The target is the N-terminal domain of an ATPase alpha/beta subunit from the bacterium Armatimonadota, part of a family of rotary enzymes that couple ATP to ion movement.

Target sequence: MVVGKIWRISGPLVIAENMKGAQVYEVVEVGDEALIGEIIGLEGDRAIIQVYEDTGGLTVGEKVVGTGKPLLPY

The binder is a nanobody, numbered here sequentially along its chain rather than by an antibody scheme.

Starting nanobody: QVQLVESGGGLVRTGGSLRLSCAASGSLFGSVVWKWYRQAPGLQREWIATIRPDVPNSYASSVEGRFTGSRENEETVYLYLNNLEPEDTAVYYCEVPMVLVLQSYWGQGTQVTVSS

Modelled complex:
């Protein structure tokens, strides 16, 4: 289980650090609220995450928890 | 079909305590994230707590130190509300996100009223 933290927030995009072992397309729980997001890129130990819910309540340093699984087919 | 049912709400005086529960009517198929929200009259719904088995619980700053979540089992969680204030008056909702399919189960809510 990967547990990182928010490093930067830019609208619906969140960059998380300490994400070693995470995978592109992995579903993640973003922030202390556990908003739903998806990793769309990896750069070193950082993950670039598209968040599917409103990010207005997030702050830098909140948790990001990897699920280890991609979204299921629709 | 899974349904969530909140219970335990009621009328209490300032400084009182309540225990809310959220129970699922069936299997959540391994879903492990439980979230609590509340909505006071005329305000937007506010996140208050997230409960997970392998990560410490998270709380909104407005309730941290007063509210405590716990997981009873795979189908039931509790939210302990302590040192209640009139500003805590709201309908309290639980949510179980099915993160892998971008859907959530929600309860119908339970009313908490804190009198001065």
């Amino acid at each position: 289980m990967v547990v990182g933290k928010i490093w930067r927030i830019s609208g619906p995009l969140v960059i998380a650090e300490n994400m070693k072992g995470a995978q592109v397309y992995e579903v993640v729980e973003v922030g202390d609220e556990a908003l739903i997001g998806e990793i769309i890129g990896l750069e070193g130990d950082r993950a670039i995450i598209q968040v599917y819910e409103d990010t207005g309540g997030l702050t830098v340093g909140e948790k990001v928890v990897g699920t280890g699984k991609p979204l299921l087919p629709y | 079909q899974v349904q969530l049912v909140e219970s335990g709400g009621g009328l209490v005086r300032t400084g009182g305590s309540l225990r809310l529960s959220c129970a699922a009517s069936g299997s959540l198929f391994g879903s492990v994230v439980w979230k609590w929200y509340r909505q006071a009259p005329g305000l937007q719904r506010e996140w208050i707590a997230t409960i997970r088995p392998d990560v410490p619980n998270s709380y909104a700053s407005s309730v941290e130190g007063r509210f405590t979540g716990s997981r009873e089992n795979e189908e039931t969680v509790y939210l302990y509300l302590n040192n209640l204030e009139p500003e805590d008056t709201a309908v309290y909702y639980c949510e179980v996100p099915m993160v892998l399919v971008l859907q959530s189960y929600w309860g119908q809510g339970t009313q908490v009223t804190v009198s001065s």

Everything reported here, structures and outcomes alike, was computed, and nothing was measured at the bench.

The target site has two characters. One side is acidic, with E29, D32 and E33 near G31. The other is greasy, built from V27, I36, L71 and L72, with the lysines K63 and K69 nearby. In the starting model, the binder's Lys35, Thr50, Arg52 and Ser58 faced the acidic side, while Val99, Leu100, Val101 and Leu102, all in CDR3, covered the greasy one. Each trial applied its mutations to the template, meaning the best-scoring design up to that point.

## Trial 1: L100F, V101Y, L102W

All three mutations enlarged CDR3 side chains. Leu100 had packed on the target's V27, K69 and L72 and shared a backbone hydrogen bond with L72. Val101 also touched L72, and Leu102 sat on I36 and L71.

Computed binding went down, so the template stayed. Phe100 now met K69 and L71, Tyr101 had no lasting contact, and Trp102 moved to Y52 and L71. The larger rings probably fitted this patch less well than the compact side chains had.

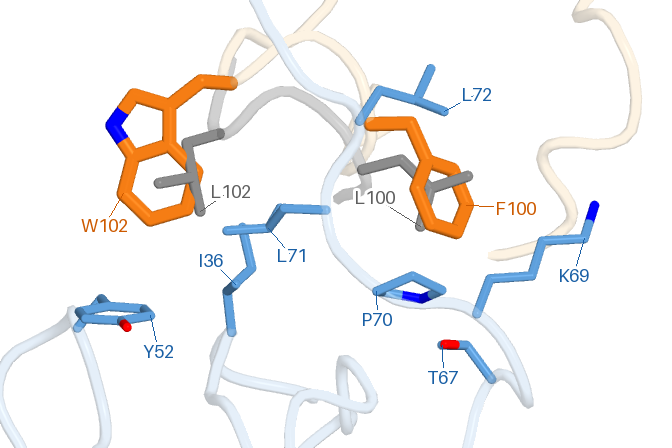
L100F and L102W beside target residues I36, Y52, T67, K69, P70, L71 and L72, with the old side chains gray, the new ones orange and the target blue. Only one of the repeated predictions is pictured each time, with dashes for its possible hydrogen bonds; the text goes by what most predictions agree on, which may be fewer bonds.

## Trial 2: P97Y, V99W, L102Y

Pro97 made no stable contact with the target. Val99 packed on V27 and I36, and Leu102 on I36 and L71.

This variant scored far below the template, which was kept. The model did not settle on a placement, so there are no new contacts to read. Bulky aromatics at several CDR3 positions at once may have been more than the greasy patch could take.

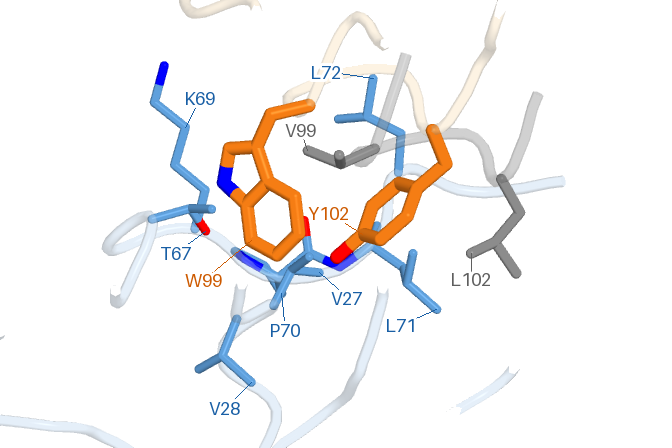
V99W and L102Y, laid onto the earlier design's pose, near target residues V27, V28, T67, K69, P70, L71 and L72.

## Trial 3: V33I, P56L

Val33, in CDR1, lightly brushed the target's E29 and A34. Pro56, in CDR2, did the same to K63.

The pair was expected to be a weaker binder, and neither mutation was carried forward. Ile33 pressed more closely on E29, while Leu56 still only grazed K63. More greasy surface against a charged glutamate probably gained little.

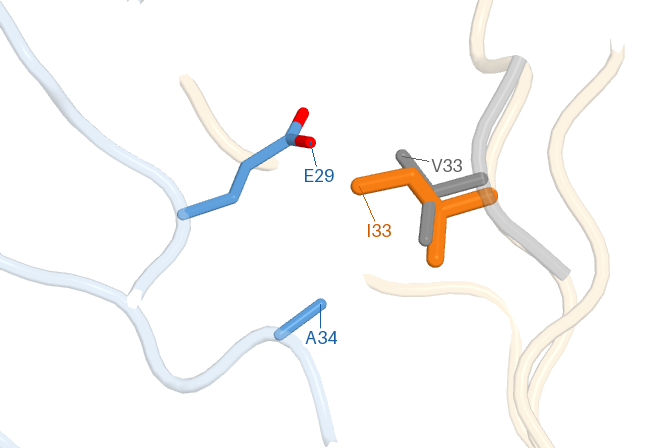
V33I beside target residues E29 and A34.

## Trial 4: D54N, L102E

Asp54, in CDR2, just reached the target's M1. Leu102 packed on I36 and L71.

Computed binding fell sharply and the template was unchanged. No reliable pose emerged. The likelier culprit is Glu102, which would put a negative charge among greasy target residues, though the two mutations were not tested apart.

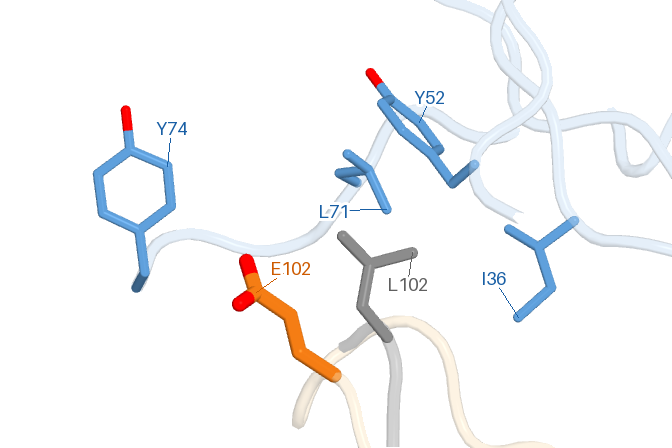
L102E, laid onto the earlier design's pose, near target residues I36, Y52, L71 and Y74.

## Trial 5: K35D, V101I, L102F

Lys35, in CDR1, hydrogen-bonded to the backbone of the target's E33 and A34 and packed on E33. Val101 rested on L72, and Leu102 on I36 and L71.

The triple mutant scored far below the template and was dropped, again without a dependable pose. K35D swaps a positive charge for a negative one beside E33, so repulsion is a reasonable suspect.

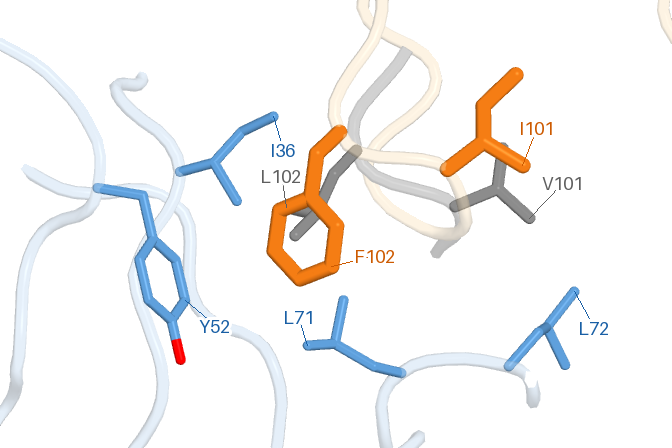
V101I and L102F, laid onto the earlier design's pose, near target residues I36, Y52, L71 and L72.

## Trial 6: K35W, P97L

Here Lys35, with the same contacts to E33 and A34, became tryptophan, and Pro97, which had no stable contact, became leucine.

This was expected to be a much weaker binder, so the template held. The model gave no trustworthy placement. Tryptophan is bulky and lacks the positive charge that suited E33, which may explain part of the drop.

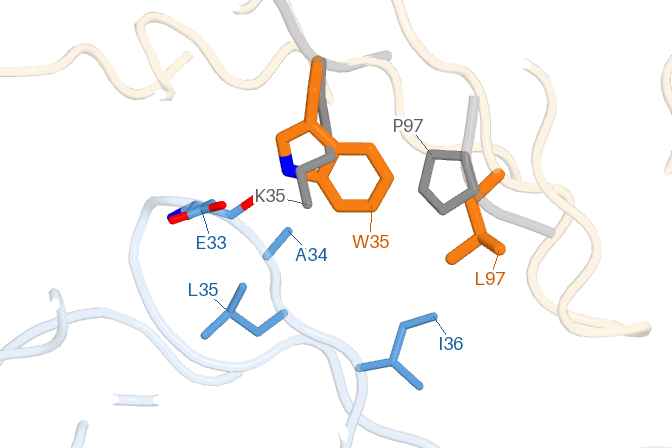
K35W and P97L, laid onto the earlier design's pose, near target residues E33, A34, L35 and I36.

## Trial 7: R52I, S58H

Arg52, in CDR2, formed a salt bridge with the target's E29, although it also sat near the like-charged K63. Ser58 hydrogen-bonded to the backbone of D32 and to K63, and packed on D32.

Computed binding went down by a large margin, and both mutations were discarded. The pose was unresolved. Isoleucine cannot form a salt bridge, so losing the partner for E29 probably hurt.

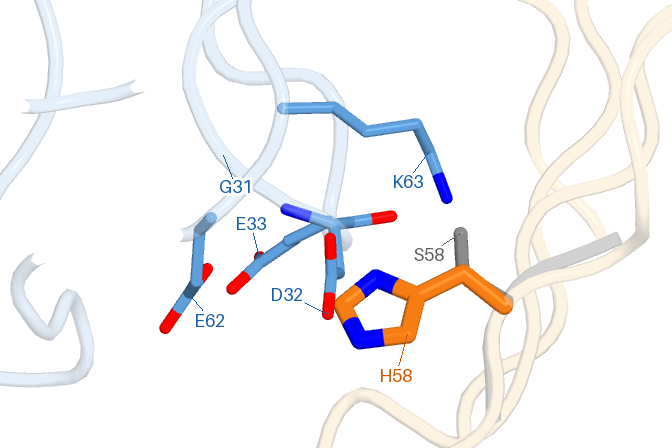
S58H, laid onto the earlier design's pose, near target residues G31, D32, E33, E62 and K63.

## Trial 8: T50D, D54S

Thr50, in CDR2, hydrogen-bonded to the backbone of D32 and E33. Asp54 had only its faint touch on M1.

The variant scored far below the template, which stayed in place. No firm pose was found. Asp50 would bring a negative charge up to two acidic target residues, a likely source of repulsion.

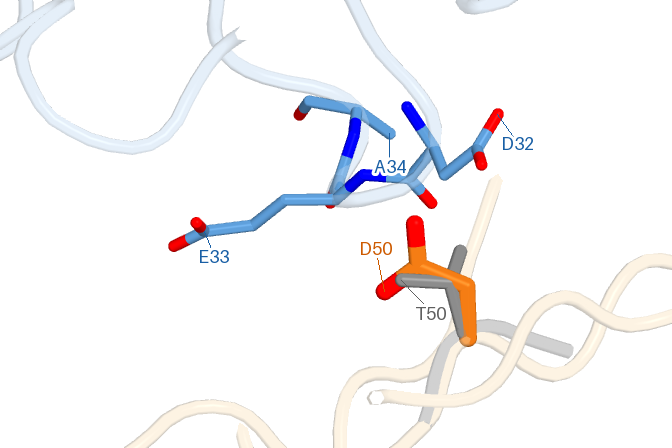
T50D, laid onto the earlier design's pose, near target residues D32, E33 and A34.

## Trial 9: D54E, S58G, V101I

Asp54 grazed M1. Ser58 held D32 and K63 through hydrogen bonds, and Val101 packed on L72.

Computed binding went up, and all three mutations joined the template. Glu54 still grazed M1, Gly58 hardly met D32, and Ile101 stayed on L72. Thr50 now packed on E33 but no longer bonded to the D32 backbone, and Tyr37 lost its contacts with E33. With so many contacts lost, the contact list does not explain the gain.

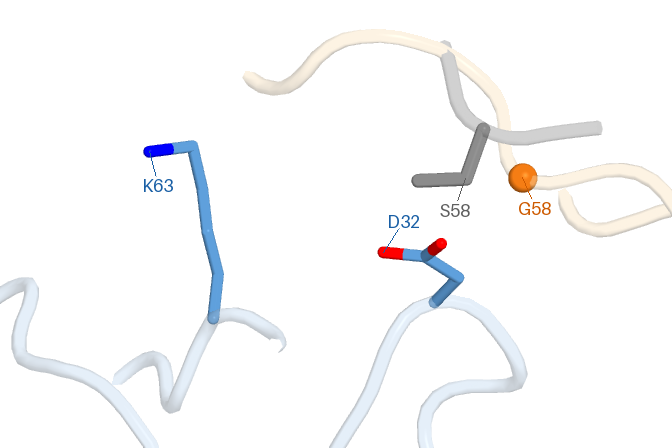
S58G beside target residues D32 and K63.

## Trial 10: T50I, G58K

In the new template, Thr50 hydrogen-bonded to the E33 backbone and packed on E33. Gly58 made only slight contact with D32.

This pair was expected to be a far weaker binder and was not kept. The modelled pose was not reliable. Isoleucine's side chain cannot hydrogen-bond, so the link to the E33 backbone would be lost, a plausible part of the cause.

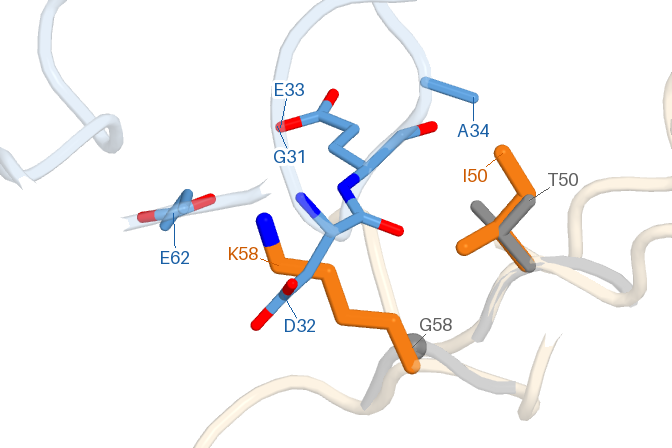
T50I and G58K, laid onto the earlier design's pose, near target residues G31, D32, E33, A34 and E62.

## Trial 11: E54K, G58T, L100Y

Glu54 grazed M1 and Gly58 barely met D32. Leu100 packed on V27, K69 and L72 and kept its backbone hydrogen bond with L72.

The result scored far below the template, which did not change. Thr58 gained a hydrogen bond to the D32 backbone, and Lys54 still just reached M1. Tyr100, however, kept only L72 and lost the backbone bond. That weaker hold on the greasy patch probably mattered, though the three mutations cannot be separated.

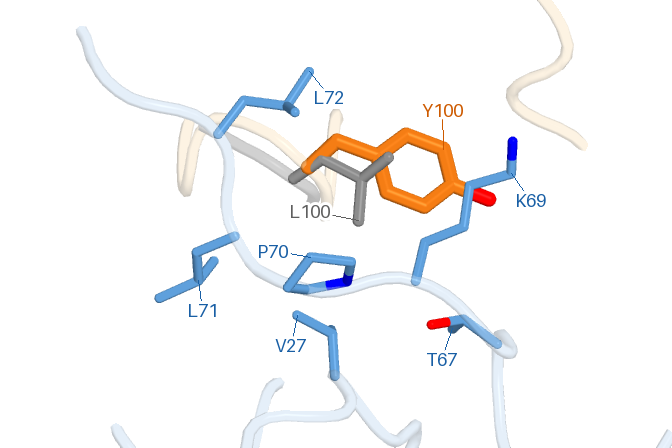
L100Y beside target residues V27, T67, K69, P70, L71 and L72.

## Trial 12: V33I, G58A

Val33 lightly touched E29 and A34, and Gly58 had its slight contact with D32.

Computed binding dropped heavily and the template was retained. No secure pose came out. Both mutations are small, and the contacts offer no clear reason for so large a fall.

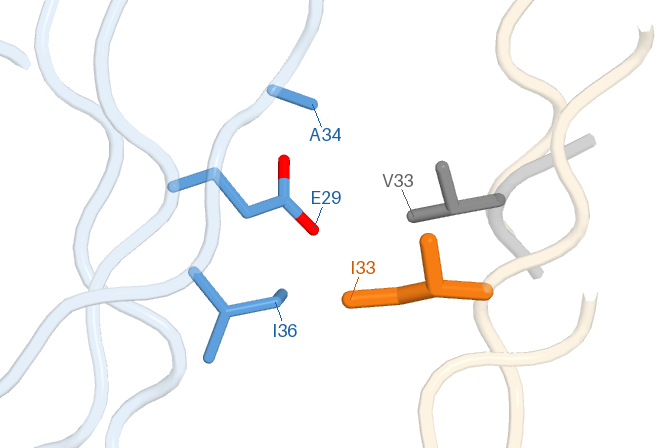
V33I beside target residues E29, A34 and I36.

## Trial 13: V99P, L100F

Val99 packed on V27 and I36. Leu100 covered V27, K69 and L72, with its backbone bond to L72.

This version scored above the template and replaced it, carrying both mutations. Pro99 kept I36 but let go of V27. Phe100 held all of leucine's contacts and added T67. The larger ring's extra reach may have helped, but the proline could equally be responsible.

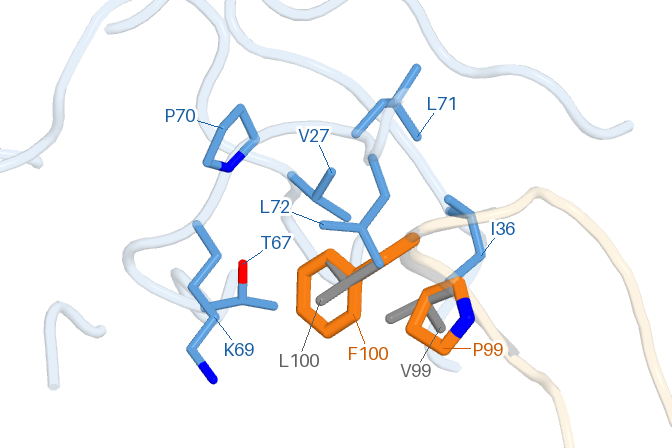
V99P and L100F beside target residues V27, I36, T67, K69, P70, L71 and L72.

## Trial 14: V33T, F100L

Val33 brushed E29. Phe100 packed on V27, T67, K69 and L72, and F100L returned that position to its original leucine.

The design was expected to be a stronger binder and became the template, with Thr33 and Leu100 in place. Thr33 hydrogen-bonded to E29, while Leu100 gave up T67 but kept the rest. A polar side chain facing a charged glutamate is a sensible reason for the gain, though not an isolated one.

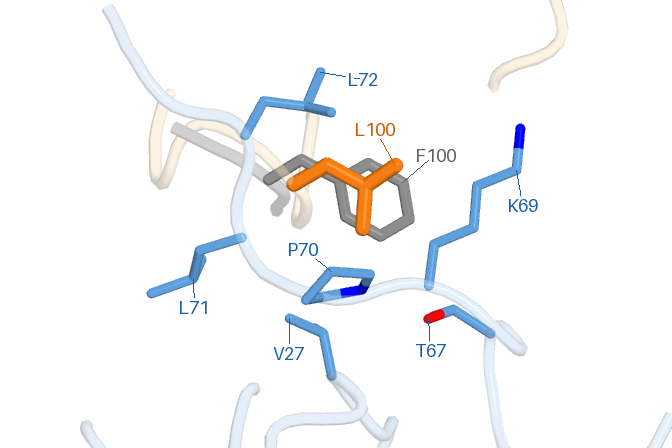
F100L beside target residues V27, T67, K69, P70, L71 and L72.

## Trial 15: G58S, P99V

Both mutations restored starting residues. Gly58 scarcely touched D32, and Pro99 packed on I36.

Computed binding went down, so Gly58 and Pro99 remained. Ser58 regained its hydrogen bond to the D32 backbone, and Val99 again covered V27 as well as I36. Meanwhile, Arg52 lost a hydrogen bond to the G31 backbone and Pro56 lost K63. Those losses may have outweighed the gains.

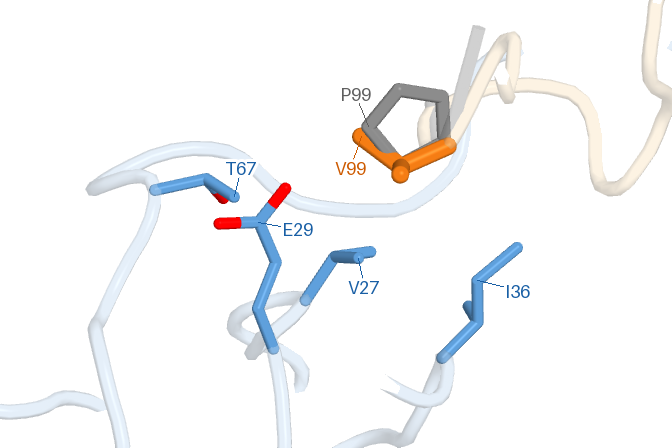
P99V beside target residues V27, E29, I36 and T67.

## Trial 16: T33L, V55W

Thr33 hydrogen-bonded to E29. Val55, in CDR2, lightly touched K63 and V65.

The pair scored far below the template and was rejected. The model could not place it with confidence. Leucine cannot replace threonine's hydrogen bond to E29, and the much larger Trp55 may also have crowded its surroundings.

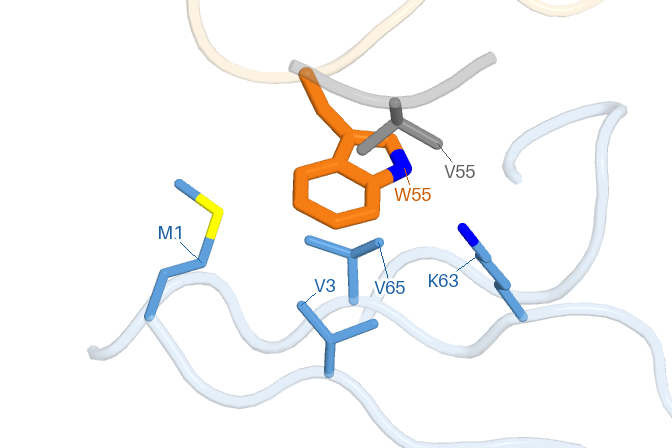
V55W, laid onto the earlier design's pose, near target residues M1, V3, K63 and V65.

## Trial 17: T33V, E54D, G58S

These mutations restored three starting residues. Thr33 hydrogen-bonded to E29, Glu54 grazed M1, and Gly58 barely met D32.

This was expected to be a much weaker binder, and the template stood. Val33 only brushed E29 and A34, while Asp54 and Ser58 packed more firmly on M1 and D32. Losing the E29 hydrogen bond is a likely contributor, but the contacts do not account for the size of the drop.

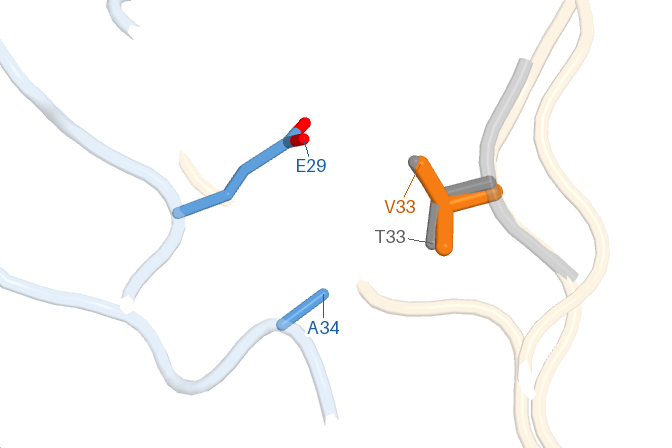
T33V beside target residues E29 and A34.

## The final design

The best design overall was the template set in trial 14. It differs from the start by V33T, D54E, S58G, V99P and V101I, and it scored far above it, with a confidently predicted interface.

Final nanobody: QVQLVESGGGLVRTGGSLRLSCAASGSLFGSVTWKWYRQAPGLQREWIATIRPEVPNGYASSVEGRFTGSRENEETVYLYLNNLEPEDTAVYYCEVPMPLILQSYWGQGTQVTVSS

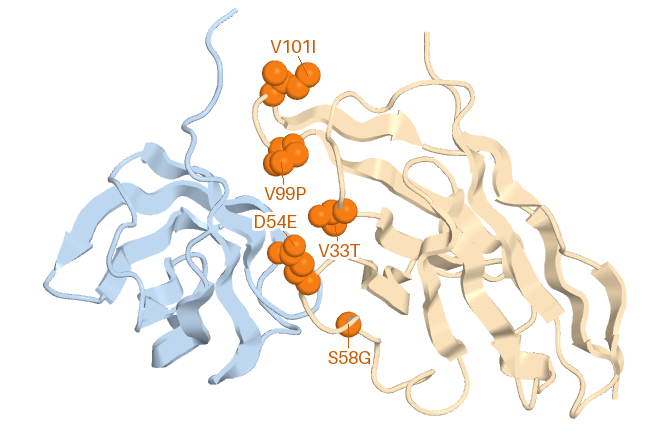
The whole final complex, with the target pale blue, the binder pale orange and the side chains that differ from the start shown as orange spheres.

## What this target wants from a binder

Nearly every trial combined mutations, so these lessons are what the predictions favor, not proven rules.

Against the acidic side, they favor positive or polar binder residues. Lys35 and Arg52 answer E33 and E29 with positive charge, and every replacement tried there came with a large predicted loss. Thr50 suits the E33 backbone, whereas Asp and Ile both appeared in failed trials. At position 33, threonine's hydrogen bond to E29 looks useful: Ile, Leu and a return to Val all accompanied losses.

Against the greasy side, they favor compact, nonpolar residues. Leu102, on Y52 and L71 in the final model, was never successfully replaced: Trp, Tyr, Phe and Glu all came in losing combinations. Leu100 is the final choice, though Phe also appeared in one improved design. Ile101 fits on L72, and Pro99 on I36.

Positions 54 and 58 call for caution. Glu54 and Gly58 arrived together in an improved design, yet the contacts do not show why. Serine at 58 made more contacts than glycine but scored lower in both trials that restored it, so a longer contact list is not a reliable guide to better predicted binding.

The things to avoid are negative charge facing D32 and E33, loss of the positive charges there, and charged or oversized side chains in the greasy patch.